Shaping a nanobody interface against a bacterial ABM domain

A surface made of helices and strands poses a mixed chemical problem: a binder must cover nonpolar side chains while finding partners for the charges and backbone groups that it takes out of water. Here the surface belongs to a bacterial ABM domain-containing protein, and the binder is a nanobody of 119 residues.

Target sequence: MIQISGTIKLGRTIDAATRKAIVEMVRASRAEDGCLDYTFASDIADPDTLILFERWRDRAALDAHGQSEHMAEFQKVMAANPPQSRDLRIYETDDGQPLG

Starting binder sequence: QVQLQESGGGLVQAGGSLRLSCAASGFTVFHFDMGWYRQAPGKEREFVAAIKYFRGTEYADSVKGRFTISRDNAKNTVYLQMNSLKPEDTAVYYCAARVFERGRLEDYWGQGTQVTVSS

Predicted starting complex, target first:
Amino acid sequence: MIQISGTIKLGRTIDAATRKAIVEMVRASRAEDGCLDYTFASDIADPDTLILFERWRDRAALDAHGQSEHMAEFQKVMAANPPQSRDLRIYETDDGQPLG
Amino acid sequence: QVQLQESGGGLVQAGGSLRLSCAASGFTVFHFDMGWYRQAPGKEREFVAAIKYFRGTEYADSVKGRFTISRDNAKNTVYLQMNSLKPEDTAVYYCAARVFERGRLEDYWGQGTQVTVSS
């Protein structure tokens, strides 16, 4: 499995258009074959920071995600208001063990 | 297998423009860092521009304001638009990618395309 996770600092308050684009991206991505998880969340302690968490079955699934129409539409919105910075990491992982 | 193929190099007069293309196969350009480097005769390969996940871009100081890196995810291709070219921009230009494979990031290079800027 492939995980991508980390933070994206927007440097500004999330506007309604950006929020809508994120929701559409998340919903479309979760429907993809090979998407195990896809989530954007706000950092409660720093709401202008987004937390991204993705898990993909394999590299083919990740590559297909990158070429999707919903990715192309999302990029248009994000390009108009690029983030201030990001710290994203990529991992080859297993399912993990349940904790608790 | 990962492959990078540059095109669009050539001879151009100073002040002119060129657009380089880097067609990628074996991975999707969106998720990985893509960049351009150049090497002039007798010099070390130097960084020119990079485009990163979520369209973050970086440029060498010597090309800021003149060069623009971009990508087309549908064509799986990265571009370098070079404007206001100077003789000092003469070099072989290489496309580079850092691609996640088998638990690590691996570096890949194209074969290069020659750009020659005449006075």

All structures and binding effects are computed, not measured, and may be mistaken. Numbering runs sequentially along each chain rather than by an antibody scheme. Each variant is made from the template, meaning the best design so far. The first template is the starting binder, which has no reliably modelled position on the target.

Variant 1. Y53F removes the hydroxyl from Tyr53 in the binder's CDR2 loop, whose contacts are as yet undefined. Carrying Y53F, the binder forms a predicted interaction weaker than that of the template, so tyrosine stays. The variant cannot be placed reliably either, and no contacts explain the loss.

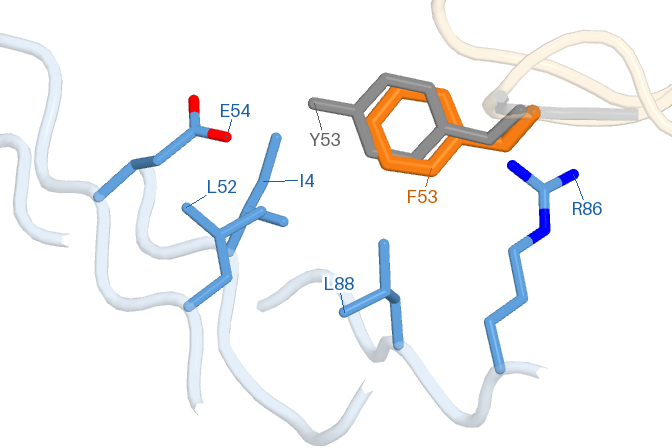
Y53F near target Glu54, Arg86 and Leu88, with the old side chain gray, the new one orange and target residues blue. Throughout, dashed lines are the polar contacts of just the one model drawn; the text goes by what most predictions agree on, which may be fewer bonds.

Variant 2. T28S removes a methyl group from Thr28 in the binder's CDR1 loop, likewise without assignable contacts. Taken alone, the T28S variant is predicted to bind more tightly than the template, and it takes over that role. A defined complex now emerges, in which Ser28 rests against target Asp63 and makes a backbone hydrogen bond to it. The unbranched side chain may let the loop settle more easily against the helix.

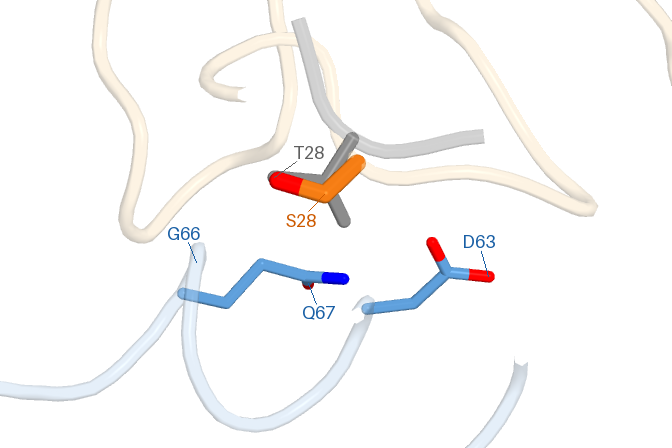
T28S beside target Asp63, Gly66 and Gln67.

Variant 3. F54L replaces a CDR2 ring that lies against target Ile8, Arg86 and Leu88. Introduced into this binder, F54L is a predicted improvement for binding and is carried forward. Leu54 keeps the two nonpolar contacts but leaves Arg86, which forms a salt bridge with binder Asp33. Among other shifts, binder Asn73 gains a hydrogen bond to the backbone of target Gly66. Leucine plausibly covers the hydrophobic patch while leaving the arginine room to pair.

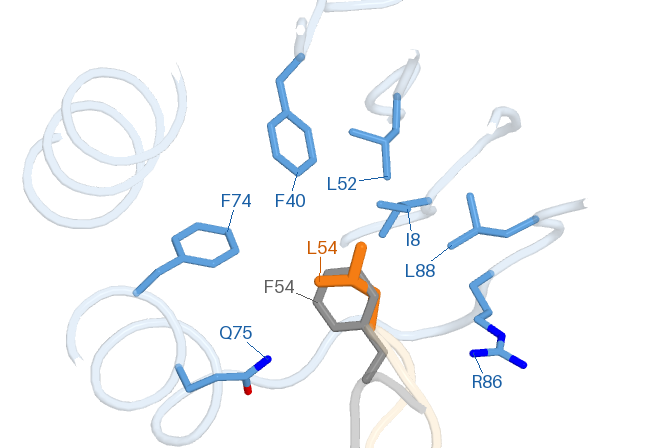
F54L among target Ile8, Arg86 and Leu88.

Variant 4. F27W enlarges Phe27 in CDR1, which only grazes target Arg59 and Asp63. The modelled interaction made by the F27W variant loses strength against the template. Trp27 now presses on both residues, but binder Gly26 loses its backbone hydrogen bond to Arg59, and binder Phe30 comes away from target Gly66 and Met71. The larger ring seems to win its contacts at its neighbors' expense.

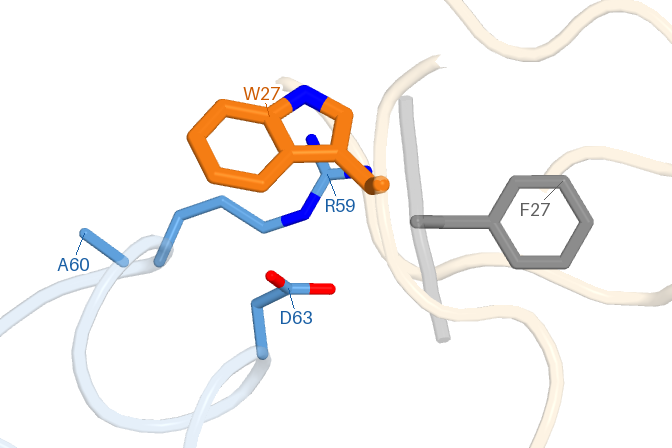
F27W with target Arg59, Ala60 and Asp63.

Variant 5. H31N puts a small amide in place of His31, a CDR1 residue lying against target Leu62 and His65. The bottom line on H31N is greatly improved predicted binding, and this variant becomes the template. Asn31 still touches Leu62 and adds a hydrogen bond to its backbone. Binder Ser28 moves from target Asp63 to form hydrogen bonds with Gln67 and the backbone of Gly66. The amide probably seats the loop so that both polar side chains meet the helix well.

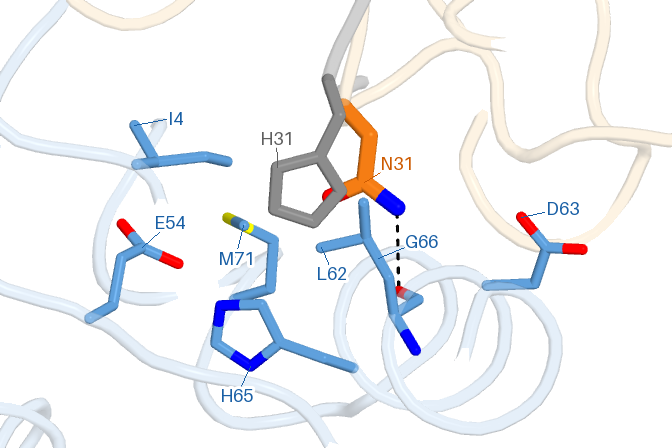
H31N alongside target Leu62, His65 and Gly66.

Variant 6. N31Y exchanges that asparagine, hydrogen-bonded to the backbone of target Leu62, for a large aromatic residue. Carrying N31Y, the binder forms a computed interaction far weaker than that of the template. No dependable arrangement of the complex remains. Since histidine also fares worse than asparagine, the position appears to suit a compact polar group better than a ring.

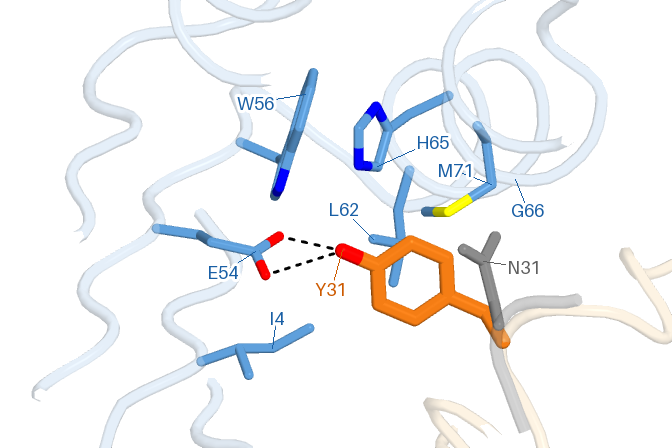
N31Y with target Trp56, Leu62 and His65.

Variant 7. Y53M replaces binder Tyr53, which in the current template hydrogen-bonds to target Glu54, leans on Leu88 and makes a backbone hydrogen bond to Arg86. On its own, the Y53M variant is expected to bind less tightly than the template. Met53 keeps only the backbone bond, and binder Leu54 also loses touch with target Leu88. A flexible thioether apparently cannot stand in for a rigid ring bearing a hydrogen bond donor. The missing hydroxyl could also account for the earlier Y53F result.

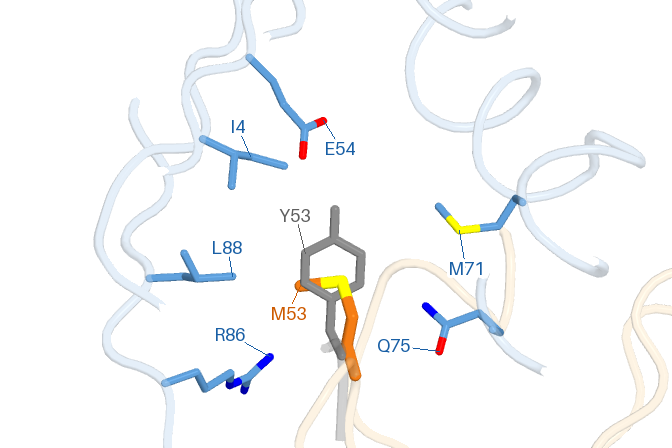
Y53M near target Glu54, Arg86 and Leu88.

Variant 8. L54I shifts the branch point of binder Leu54, which contacts target Ile8 and Leu88. Introduced into this binder, L54I is a major setback for predicted binding. Ile54 retains both contacts and also engages target Arg86, but the salt bridge from binder Asp33 disappears, as do the hydrogen bonds from binder Arg55 to the target backbone. Like phenylalanine, isoleucine may intrude on Arg86 and disturb the polar contacts around it.

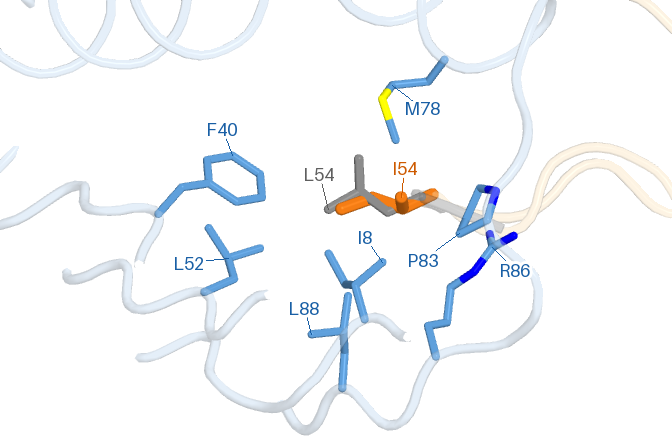
L54I among target Ile8, Pro83, Arg86 and Leu88.

Variant 9. R55Y replaces Arg55 in CDR2, which hydrogen-bonds to the backbone of target Pro83 and Gln84 and lies along Ser85 and Arg86. The modelled interaction made by the R55Y variant keeps roughly the strength of the template, which is left unchanged. Tyr55 contacts target Ile8, Met78, Pro83 and Arg86, with a backbone hydrogen bond to the last. Meanwhile binder Asp33 loses its salt bridge, and binder Leu54 leaves target Ile8 and Leu88 for Met71. The new packing seems to offset what is given up.

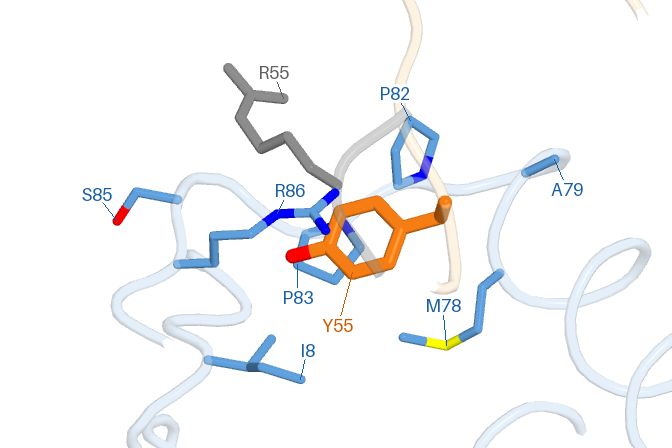
R55Y, with the old binder laid onto the new pose, near target Ile8, Met78, Pro83 and Arg86.

Variant 10. S28E lengthens and charges binder Ser28, the hydrogen bond partner of target Gly66 and Gln67. The bottom line on S28E is much poorer predicted binding. The binder adopts a different orientation, in which Glu28 merely brushes target Pro82. Together with the preference for serine over threonine, this suggests that the close approach to the helix leaves little room.

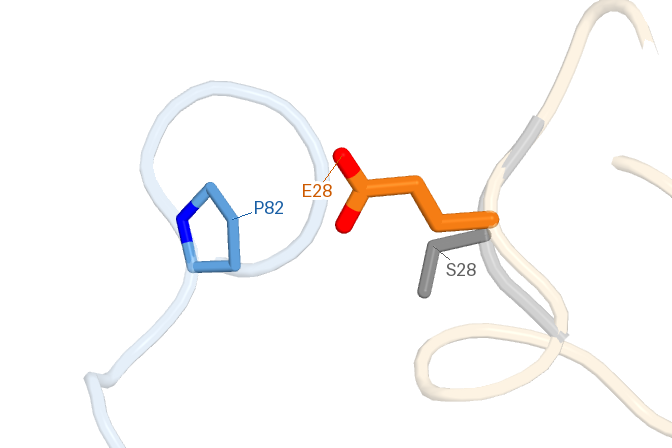
S28E and target Pro82, with the old binder superimposed on the new pose.

Variant 11. F30R introduces a positive charge at Phe30 in CDR1, whose ring covers target Gly66, Met71 and Ala72. Carrying F30R, the binder forms a predicted interaction much weaker than that of the template. Arg30 reaches the same residues and adds hydrogen bonds to target Gln75, while binder Asn73 loses contacts with target Gln67 and Ala72. The new bonds probably cannot repay those losses and the cost of holding a charge against a nonpolar patch.

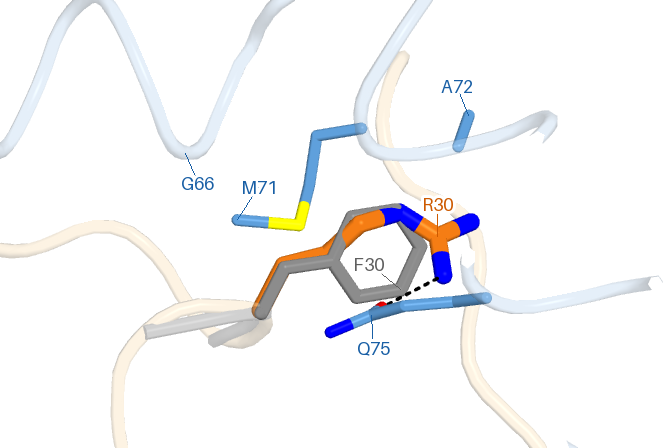
F30R beside target Gly66, Met71, Ala72 and Gln75.

Variant 12. Y53E places a carboxylate where binder Tyr53 meets target Glu54, Arg86 and Leu88. Taken alone, the Y53E variant is computed to bind far less tightly than the template. Glu53 makes only glancing contact with target Met71 and Arg86, and binder Leu54 loses its hydrophobic partners. Repulsion from target Glu54 likely compounds the loss of the ring and its hydroxyl.

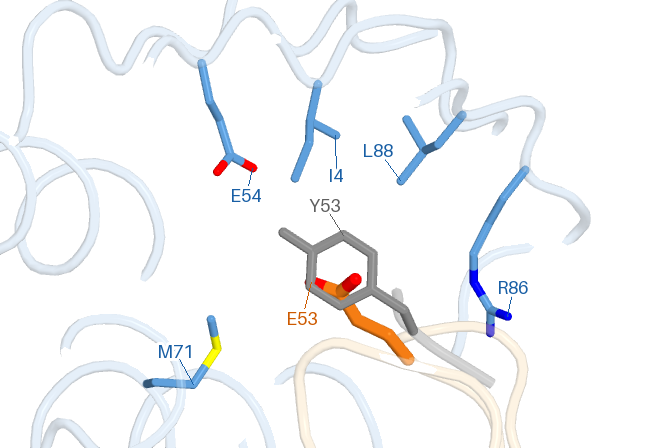
Y53E with target Glu54, Met71, Arg86 and Leu88.

Variant 13. K52I substitutes a branched hydrocarbon for Lys52 in CDR2, which scarcely reaches target Arg86. Introduced into this binder, K52I is a predicted setback for binding. Ile52 is just as marginal a contact, but binder Arg55 loses its hold on target Pro83 and Ser85. The effect is presumably indirect, through the shape of the loop.

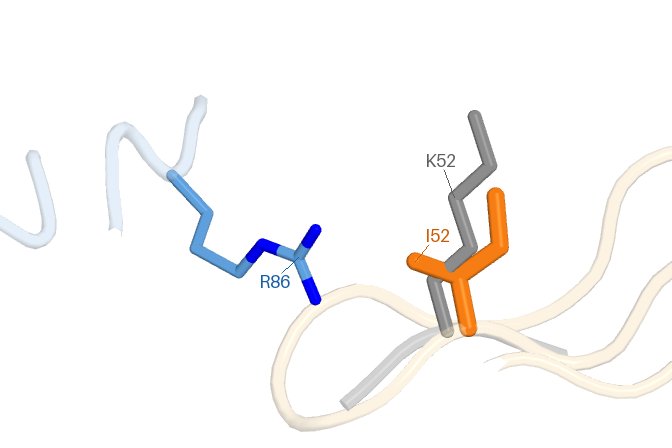
K52I and target Arg86.

Variant 14. L54H brings a polar ring to the place where binder Leu54 meets target Ile8 and Leu88. The computed interaction made by the L54H variant loses a great deal of strength against the template. His54 keeps those contacts, adds target Met71 and Phe74, and hydrogen-bonds to Gln75, although binder Asn73 loses contacts with the helix. Burying polar ring nitrogens among hydrophobic side chains may cost more than the added contacts return.

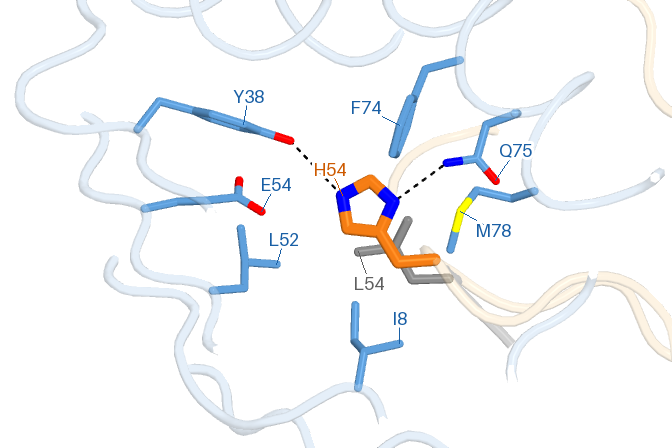
L54H among target Ile8, Phe74, Gln75 and Met78.

Variant 15. D33W replaces Asp33 in CDR1, the salt bridge partner of target Arg86, with a bulky indole. The bottom line on D33W is far poorer predicted binding. Trp33 finds no lasting contact with the target, and binder Arg55 loses its bonds to the backbone of target Pro83 and Gln84. Removing the charge and adding bulk probably both contribute.

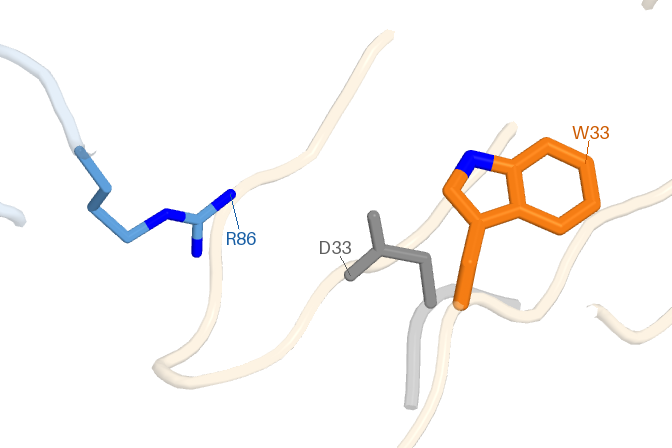
D33W and target Arg86.

Variant 16. D33Y puts a phenol in place of the same binder aspartate that pairs with target Arg86. Carrying D33Y, the binder forms a modelled interaction far weaker than that of the template. Tyr33 also lacks a stable partner, and CDR2 shifts, with binder Leu54 losing target Ile8. A hydroxyl on a large ring appears to be no substitute for a short carboxylate.

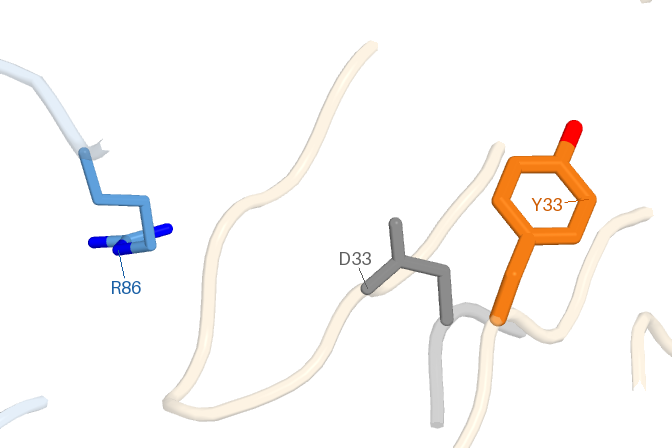
D33Y and target Arg86.

Variant 17. G56L adds a side chain to Gly56 in CDR2, which only skims target Pro82. On its own, the G56L variant is expected to bind much less tightly than the template. Leu56 makes little contact beyond a light touch on target Arg86, while binder Arg55 loses its hydrogen bonds to the target backbone. Glycine may permit a turn geometry that positions its neighbor.

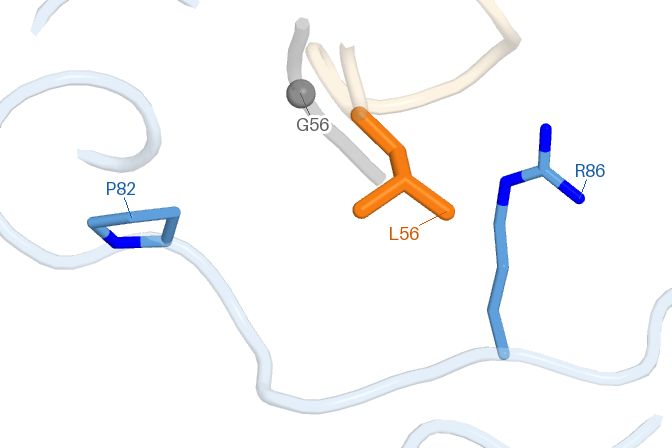
G56L near target Pro82 and Arg86.

The best design overall is variant 5, which carries T28S, F54L and H31N. It is predicted to bind far better than the starting nanobody, and its interface is modelled with confidence.

Final binder sequence: QVQLQESGGGLVQAGGSLRLSCAASGFSVFNFDMGWYRQAPGKEREFVAAIKYLRGTEYADSVKGRFTISRDNAKNTVYLQMNSLKPEDTAVYYCAARVFERGRLEDYWGQGTQVTVSS

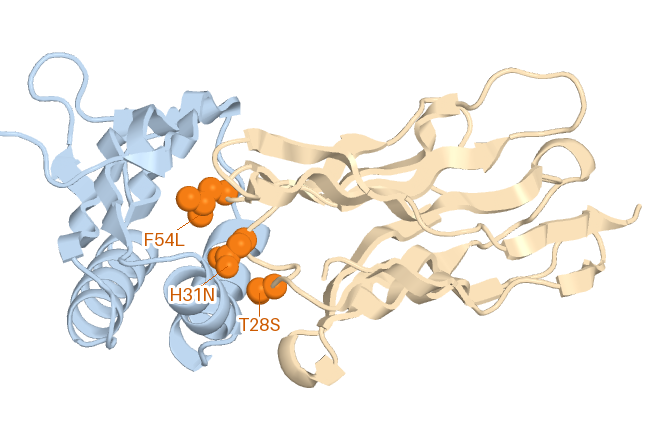
The whole final complex, with the target pale blue, the binder pale orange and the side chains changed by T28S, H31N and F54L as orange spheres.

Along the target's helical surface, the predictions favor small polar side chains around a hydrophobic one. Binder Ser28 and Asn31 hydrogen-bond to the target backbone, while Phe30 covers the patch at target Met71 and Ala72. On the strands, they favor a hydroxyl-bearing ring at binder position 53 to reach target Glu54, leucine at binder position 54 for target Ile8 and Leu88, and a short acid at binder position 33 for target Arg86. Binder position 55 accepts arginine or tyrosine, and Lys52 and Gly56 are best retained despite touching little.

The modelled interface also draws on untested positions. In the binder's CDR3, Phe100 and Leu105 supply nonpolar contacts around target Ile90, Glu101 pairs with target Arg59, and Gly103 makes a backbone hydrogen bond to target Glu92. Framework residues Arg71 and Asn73 hydrogen-bond to target Gln75 and Gln67, respectively.

The predictions disfavor added bulk at binder positions 27, 28, 31, 33 and 56, arginine at 30, an acid at 53, and a ring or beta branch at 54. Additional contacts at one position seldom help when they displace those that the rest of the binder already makes.